Scientist: The target is the head-tail adaptor protein from Desulfovibrionaceae: MNMRELITDPELGARTIDFERITETVDDKGRAVLVTVGDNAVGIIQPAPGEELERLPDADRGKDSIMVFITVRLTAGRDGEKPDRVLHDGRRYRVSLAEFWPGDDGYTKALAVLEEETPDA

The starting minibinder is: MDMEKLEALRQELVKALRISLQTGMGFDDVLKAAQRFIAYASKNGMSAEEVKRRVMSALAEARQ

A model of the two together, with the target as the first chain:
């Protein structure tokens, strides 16, 4: 059974979810640089229920949060990696926790928290 | 395989699906109920194709 068939069902709320990754690439001079790359995949976004909110680290508690079920991997940014960001309702939500269920039919369950705008100054 | 347990797990899946369809919430419960049904059915020898048909049948029932 492929859980993706449920995660991709429009009647269950599946839609195209836009997200951003920070990835390493090589510039014209062969130097490694970090870039933000937009991508999308199908999934479901719902408000995070209270029991899931208790799993958030202390620094992320009290922030507006969403629960994301999606057909690709997302990262919470461990080991120097930058976290992925989910774009929803014109806002950016930083992935705080991500769990991947492996296999050919794998999916990600993630908790993402509203990211405050970084001042340009 | 205990057919009463199989049907009870399927009914829990139908219930979770109905709640999700009616409210737009509770999808985590759908996945939990689906996983419990799939695990039991697969452990007791049901083919992947039959498991899929029964899950999709539960979804169709929940839509009614």
């Amino acid at each position: 059974m492929n859980m993706r068939e449920l995660i991709t069902d429009p009647e269950l709320g599946a839609r195209t979810i836009d997200f951003e990754r920070i990835t390493e690439t090589v510039d014209d001079k062969g130097r490694a640089v970090l870039v933000t790359v937009g991508d999308n995949a199908v999934g479901i976004i719902q408000p995070a229920p209270g029991e899931e909110l208790e799993r958030l680290p202390d620094a992320d508690r009290g922030k507006d949060s969403i629960m994301v079920f999606i057909t690709v991997r997302l990262t919470a940014g461990r080991d120097g990696e930058k976290p992925d960001r989910v774009l929803h309702d014109g806002r950016r939500y930083r992935v705080s926790l991500a769990e991947f269920w492996p296999g050919d039919d794998g999916y990600t369950k993630a908790l993402a928290v509203l990211e405050e705008e970084t001042p340009d100054a | 395989m205990d057919m009463e347990k199989l049907e009870a797990l399927r009914q829990e899946l139908v219930k979770a699906l109905r709640i999700s369809l009616q409210t737009g919430m509770g999808f985590d419960d759908v996945l939990k109920a689906a996983q419990r049904f799939i695990a039991y059915a697969s452990k007791n020898g049901m083919s992947a194709e039959e498991v899929k048909r029964r899950v999709m049948s539960a979804l169709a029932e929940a839509r009614q």

All structures and binding outcomes here are computational predictions, not laboratory measurements.

What is the expected outcome of Leu21Met in the binder?

Colleague: Likely comparable to the starting design, which remains our reference. In the first helix, either side chain rests against target Glu11 and Leu12, so one greasy residue seems to substitute for the other.

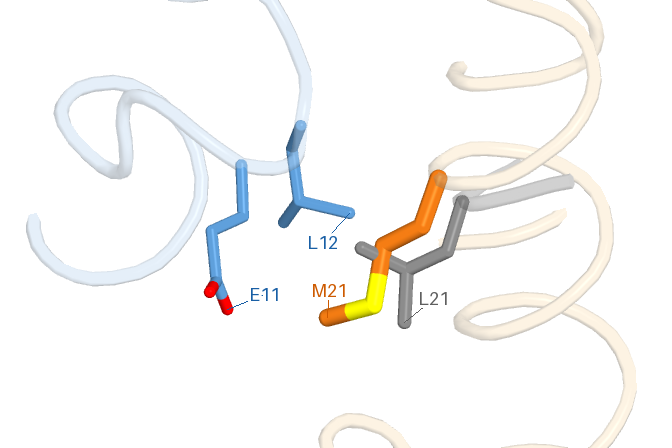
Leu21Met beside target Glu11 and Leu12, with the old side chain gray, the new one orange and target residues blue. Only one of the repeated predictions is pictured each time, with dashes for its possible hydrogen bonds; the text follows the consensus of the predictions, so the two can differ.

Scientist: If you tried Ser20Tyr, what would you anticipate?

Colleague: A predicted improvement, making this mutant the reference. The serine, also in the first helix, only grazes target Leu12 and Gln46. Tyrosine lies against Leu12 and hydrogen-bonds to its backbone. That added reach probably outweighs the loss of binder Leu17 and Leu21 contacts with Leu12, and of binder Gly24's hydrogen bond to Gln46.

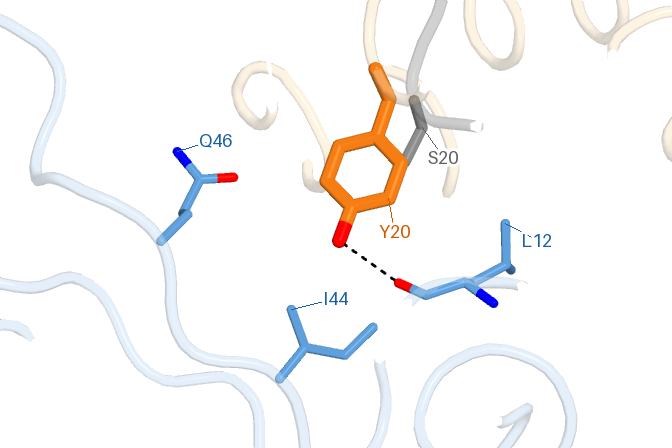
Ser20Tyr with target Leu12, Ile44 and Gln46.

Scientist: Does Ala34Leu leave affinity intact?

Colleague: No, predicted affinity drops. This second-helix alanine touches target Met3. Leucine also reaches Leu6, but binder Phe27 loses target Leu12 and binder Ile38 loses target Met1. The extra bulk may disturb a close fit.

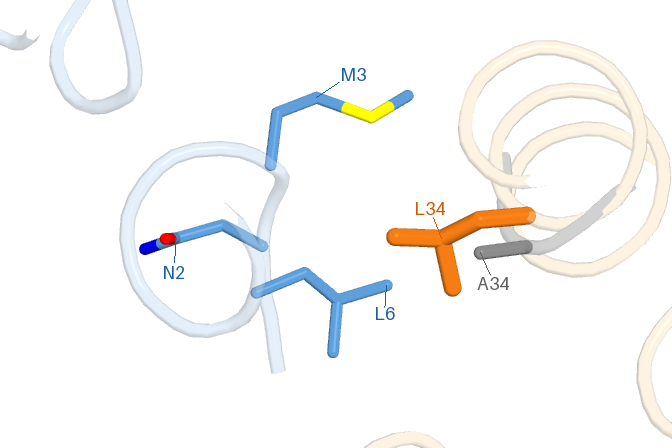
Ala34Leu with target Asn2, Met3 and Leu6.

Scientist: What is the forecast for Ala34Tyr?

Colleague: Likely impaired relative to the reference. Tyrosine spreads beyond Met3 to target Met1, Asn2 and Leu6, hydrogen-bonding to the backbone of Met1 and Asn2. However, binder Lys52 loses its salt bridge to target Glu5. Again, size may cost more than the new contacts repay.

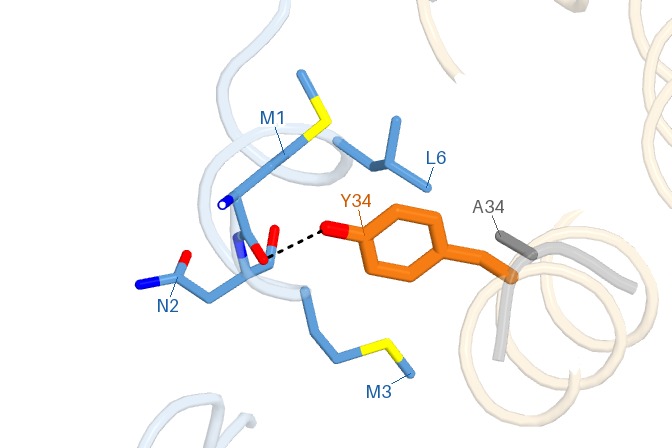
Ala34Tyr with target Met1, Asn2, Met3 and Leu6.

Scientist: What would you expect from Phe27Ile?

Colleague: A large predicted decline. Early in the second helix, the ring sits among target Leu6, Ile7, Leu12, Ile44 and Phe69. Isoleucine keeps Ile44, Phe69 and the backbone hydrogen bond to Gln46, but loses Leu6, Ile7 and Leu12. It is apparently too short to span this hydrophobic patch.

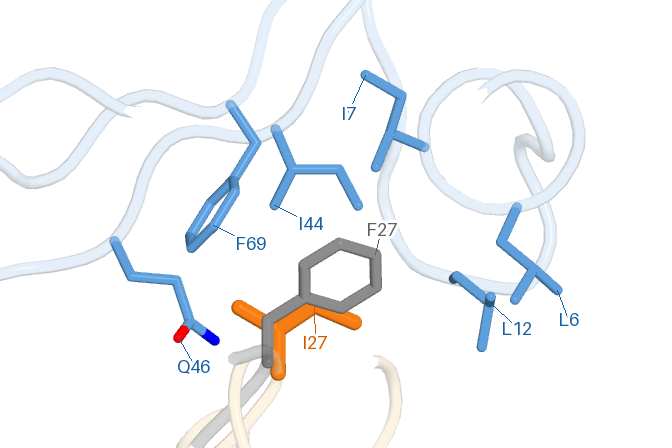
Phe27Ile with target Leu6, Ile7, Leu12, Ile44, Gln46 and Phe69.

Scientist: Does affinity survive Asp28Gln, next door?

Colleague: Yes, it is predicted to be about the same, and the reference stands. Both residues touch target Phe69. Neutral glutamine removes a like-charge encounter with target Glu52, but that relief alone seems to matter little.

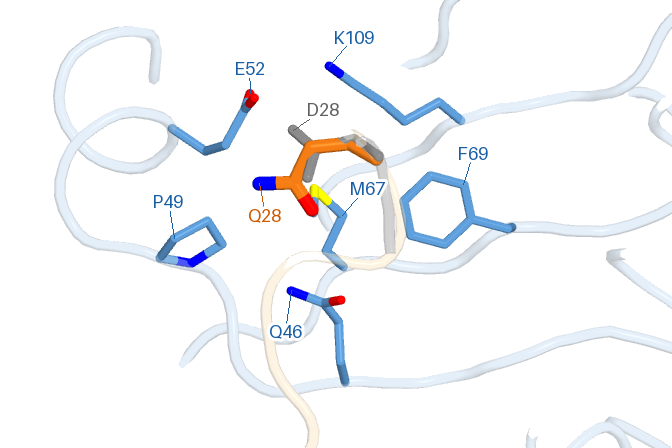
Asp28Gln with target Glu52, Phe69 and Lys109.

Scientist: Give me the expected outcome of Leu31Ala.

Colleague: Likely severely impaired. From the second helix, leucine nestles against target Met3, Leu6, Ile7, Phe69 and Tyr107. Alanine merely brushes Met3 and Phe69, presumably leaving a hollow in the hydrophobic center of the interface.

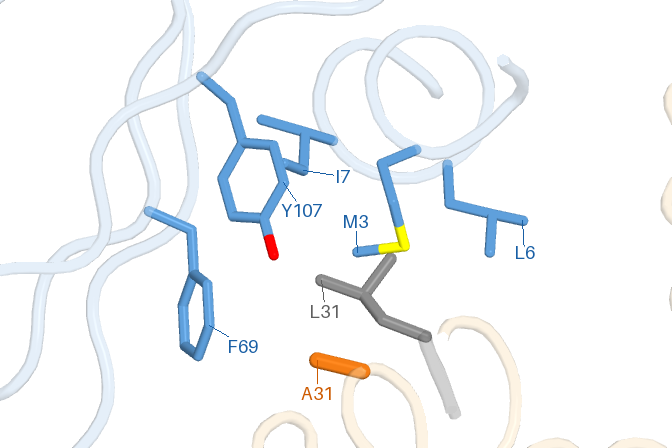
Leu31Ala with target Met3, Leu6, Ile7, Phe69 and Tyr107.

Scientist: And if you tried Leu31Met?

Colleague: I would anticipate a decline. Methionine keeps most of leucine's partners but misses target Phe69, and binder Ile38 and Met56 lose target Met1. Shape seems to count as well as hydrophobicity, with the branched leucine fitting better.

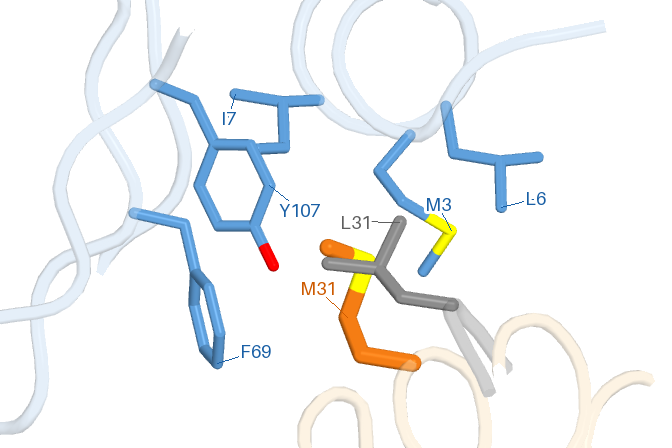
Leu31Met with target Met3, Leu6, Ile7, Phe69 and Tyr107.

Scientist: Does Leu31Thr preserve affinity?

Colleague: No, predicted affinity falls sharply. Threonine retains target Met3 and Phe69 but not Leu6, Ile7 or Tyr107. It is shorter and brings a hydroxyl into greasy surroundings, both plausible drawbacks.

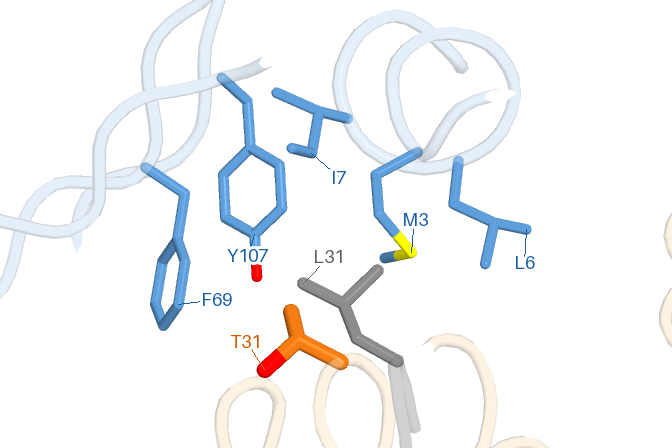
Leu31Thr with target Met3, Leu6, Ile7, Phe69 and Tyr107.

Scientist: How is Val55Gln, in the third helix, expected to fare?

Colleague: Likely worse than the reference. Valine leans on target Met1, whereas glutamine contacts Asn2 and hydrogen-bonds to its backbone. Binder Gly26 also loses its hydrogen bond to target Gln46. The new polar contact apparently cannot replace the nonpolar fit.

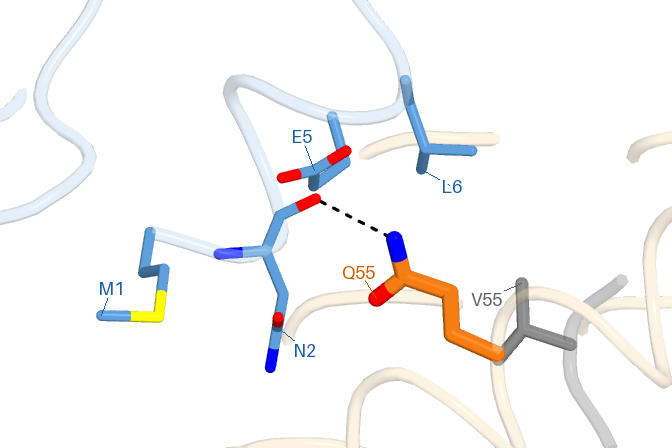
Val55Gln with target Met1, Asn2, Glu5 and Leu6.

Scientist: What would you anticipate for Ile38Trp?

Colleague: A decline in predicted binding. This second-helix isoleucine contacts target Met1. Tryptophan does too, adding a hydrogen bond to its backbone, but binder Met56 loses touch with Met1. The large ring may upset how the helices cradle that residue.

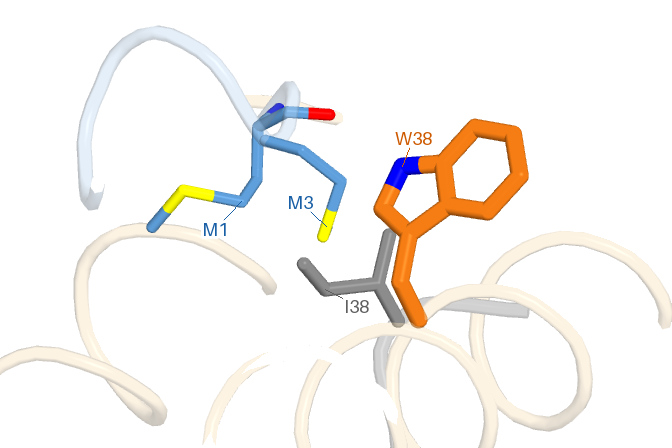
Ile38Trp with target Met1 and Met3.

Scientist: Is affinity intact with Ile38Pro?

Colleague: No, it is expected to drop. Proline still touches target Met1, while binder Met56 again loses it. Proline also lacks the backbone NH a helix needs, so it may distort this stretch.

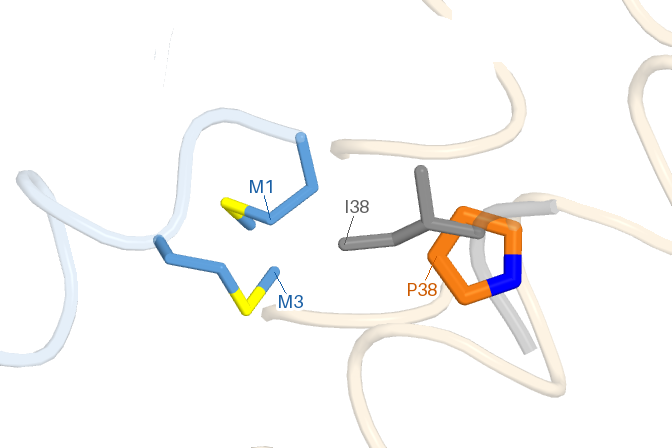
Ile38Pro with target Met1 and Met3.

Scientist: What is the prediction for Lys52Glu?

Colleague: Likely impaired. This third-helix lysine touches target Met1 and forms a salt bridge with target Glu5. Glutamate keeps the Met1 contact but puts a negative charge near Glu5, probably turning attraction into repulsion.

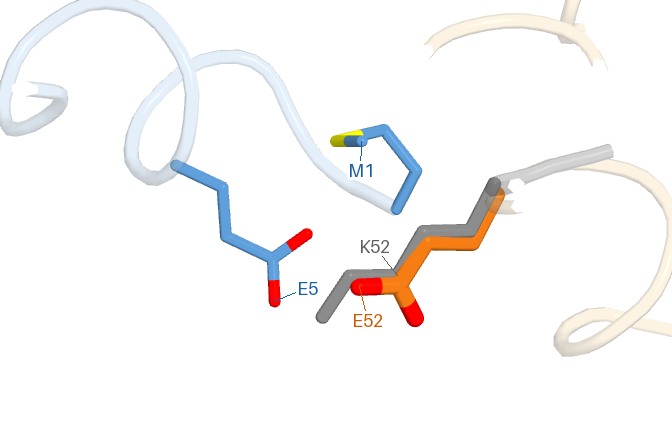
Lys52Glu with target Met1 and Glu5.

Scientist: Suppose you tried Ala34Ile?

Colleague: I would expect a steep decline. Isoleucine keeps target Met3 and adds Leu6, so the contacts alone don't explain it. Every larger residue tried here ranks below alanine, suggesting tight space, and branching next to the backbone may be especially awkward in a helix.

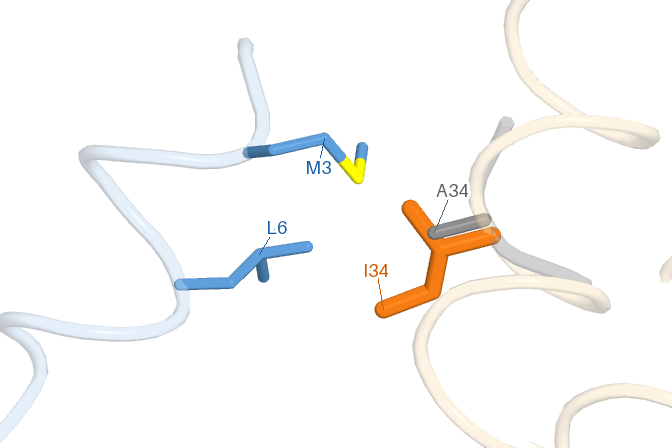
Ala34Ile with target Met3 and Leu6.

Scientist: Does Val55Pro leave affinity intact?

Colleague: No, modelled affinity drops greatly. Proline keeps valine's contact with target Met1, though binder Phe27 loses target Leu12. I suspect the main cost is strain from a proline within the third helix.

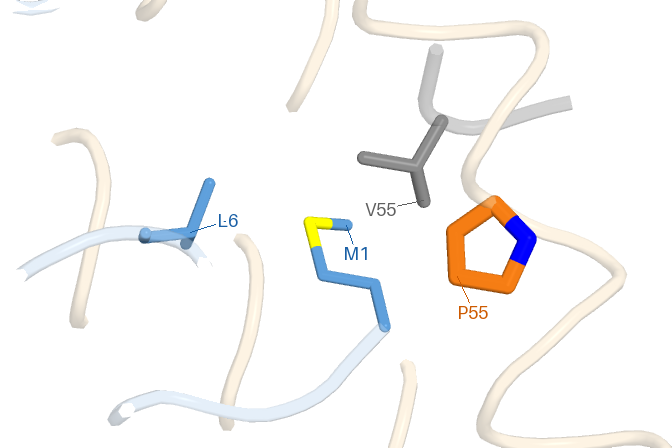
Val55Pro with target Met1 and Leu6.

Scientist: What outcome is expected for Asp28Glu?

Colleague: Likely improved, and this mutant becomes the reference, keeping Tyr20. Glutamate still touches target Phe69 and remains near target Glu52, but it also rests against Lys109 and forms a salt bridge that aspartate lacks in the previous reference. Since the similarly long glutamine gives no predicted gain, reach and charge together probably explain it.

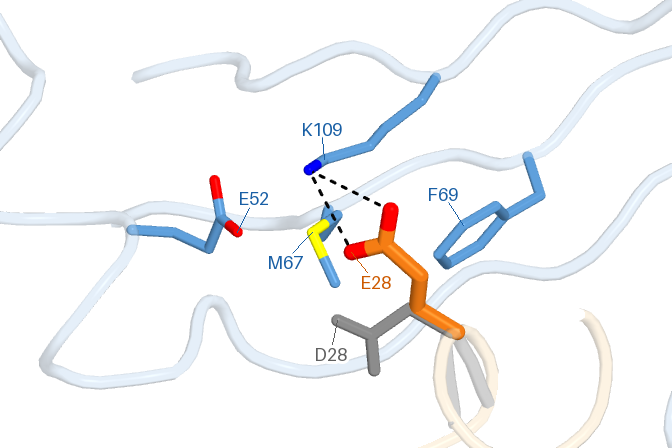
Asp28Glu with target Glu52, Met67, Phe69 and Lys109.

Scientist: What if you tried Leu31Ala on this reference?

Colleague: A large predicted decline again. Leucine's hydrophobic contacts shrink to glancing ones with target Met3 and Tyr107, and binder Lys52 and Met56 lose target Met1. Glu28 apparently cannot compensate for the gap.

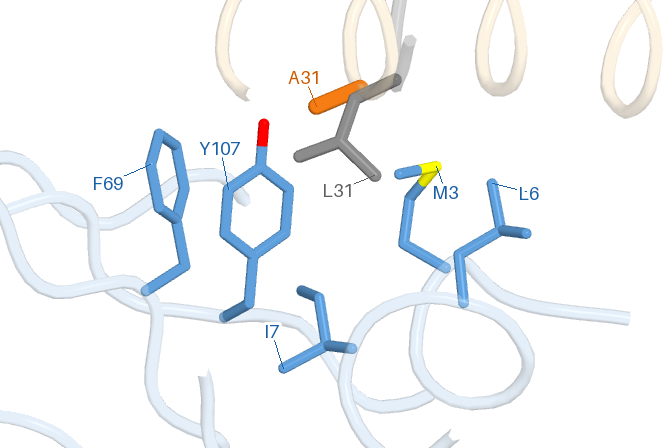
Leu31Ala with target Met3, Leu6, Ile7, Phe69 and Tyr107.

Scientist: Does affinity hold with Lys52Ser?

Colleague: No, it is predicted to fall. Serine still touches target Met1 but cannot form the salt bridge to Glu5. Since a neutral residue also fares worse, the lysine's attraction itself seems valuable.

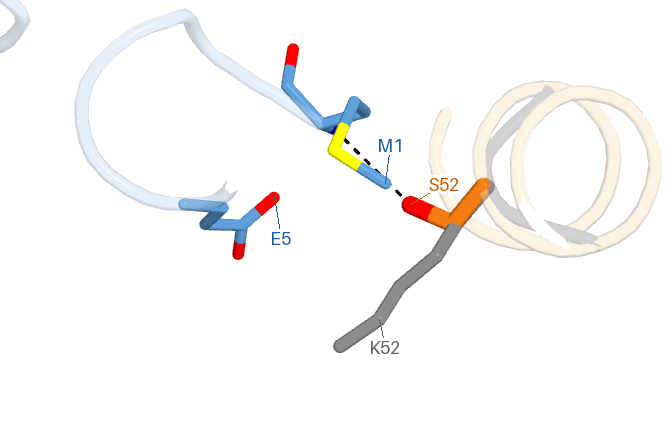
Lys52Ser with target Met1 and Glu5.

Scientist: Which design is best overall?

Colleague: Ser20Tyr/Asp28Glu, predicted to bind far better than the start, with a confidently modelled interface: MDMEKLEALRQELVKALRIYLQTGMGFEDVLKAAQRFIAYASKNGMSAEEVKRRVMSALAEARQ

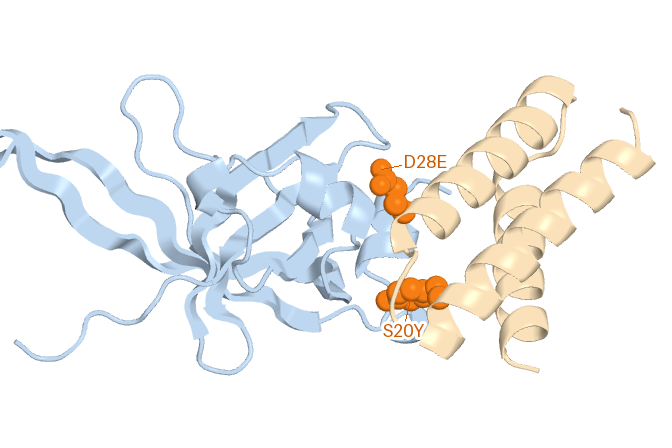
The final complex, with the target pale blue, the binder pale orange and side chains that differ from the start as orange spheres.

Scientist: So what does this target want from a binder?

Colleague: The predictions favor a well-filled hydrophobic center, with binder Phe27 and Leu31 covering the patch around target Met3, Leu6, Ile7, Leu12, Ile44, Phe69 and Tyr107. The backbone at binder Gly26 and Phe27 hydrogen-bonds to target Gln46. At position 20, they favor tyrosine, which both covers target Leu12 and bonds to its backbone, while position 21 accepts leucine or methionine.

Around that center, they favor complementary charges with enough reach: binder Glu28 for target Lys109, and binder Lys52 for target Glu5. Binder position 34 does best as a small alanine, and Ile38 and Val55 suit target Met1 as medium-sized nonpolar residues.

They argue against shrinking 27 or 31, adding bulk at 34 or 38, making 55 polar, removing the positive charge at 52, and putting proline into the helices at 38 or 55. An extra contact or hydrogen bond is no assurance of a predicted gain when it comes at the expense of the surrounding fit.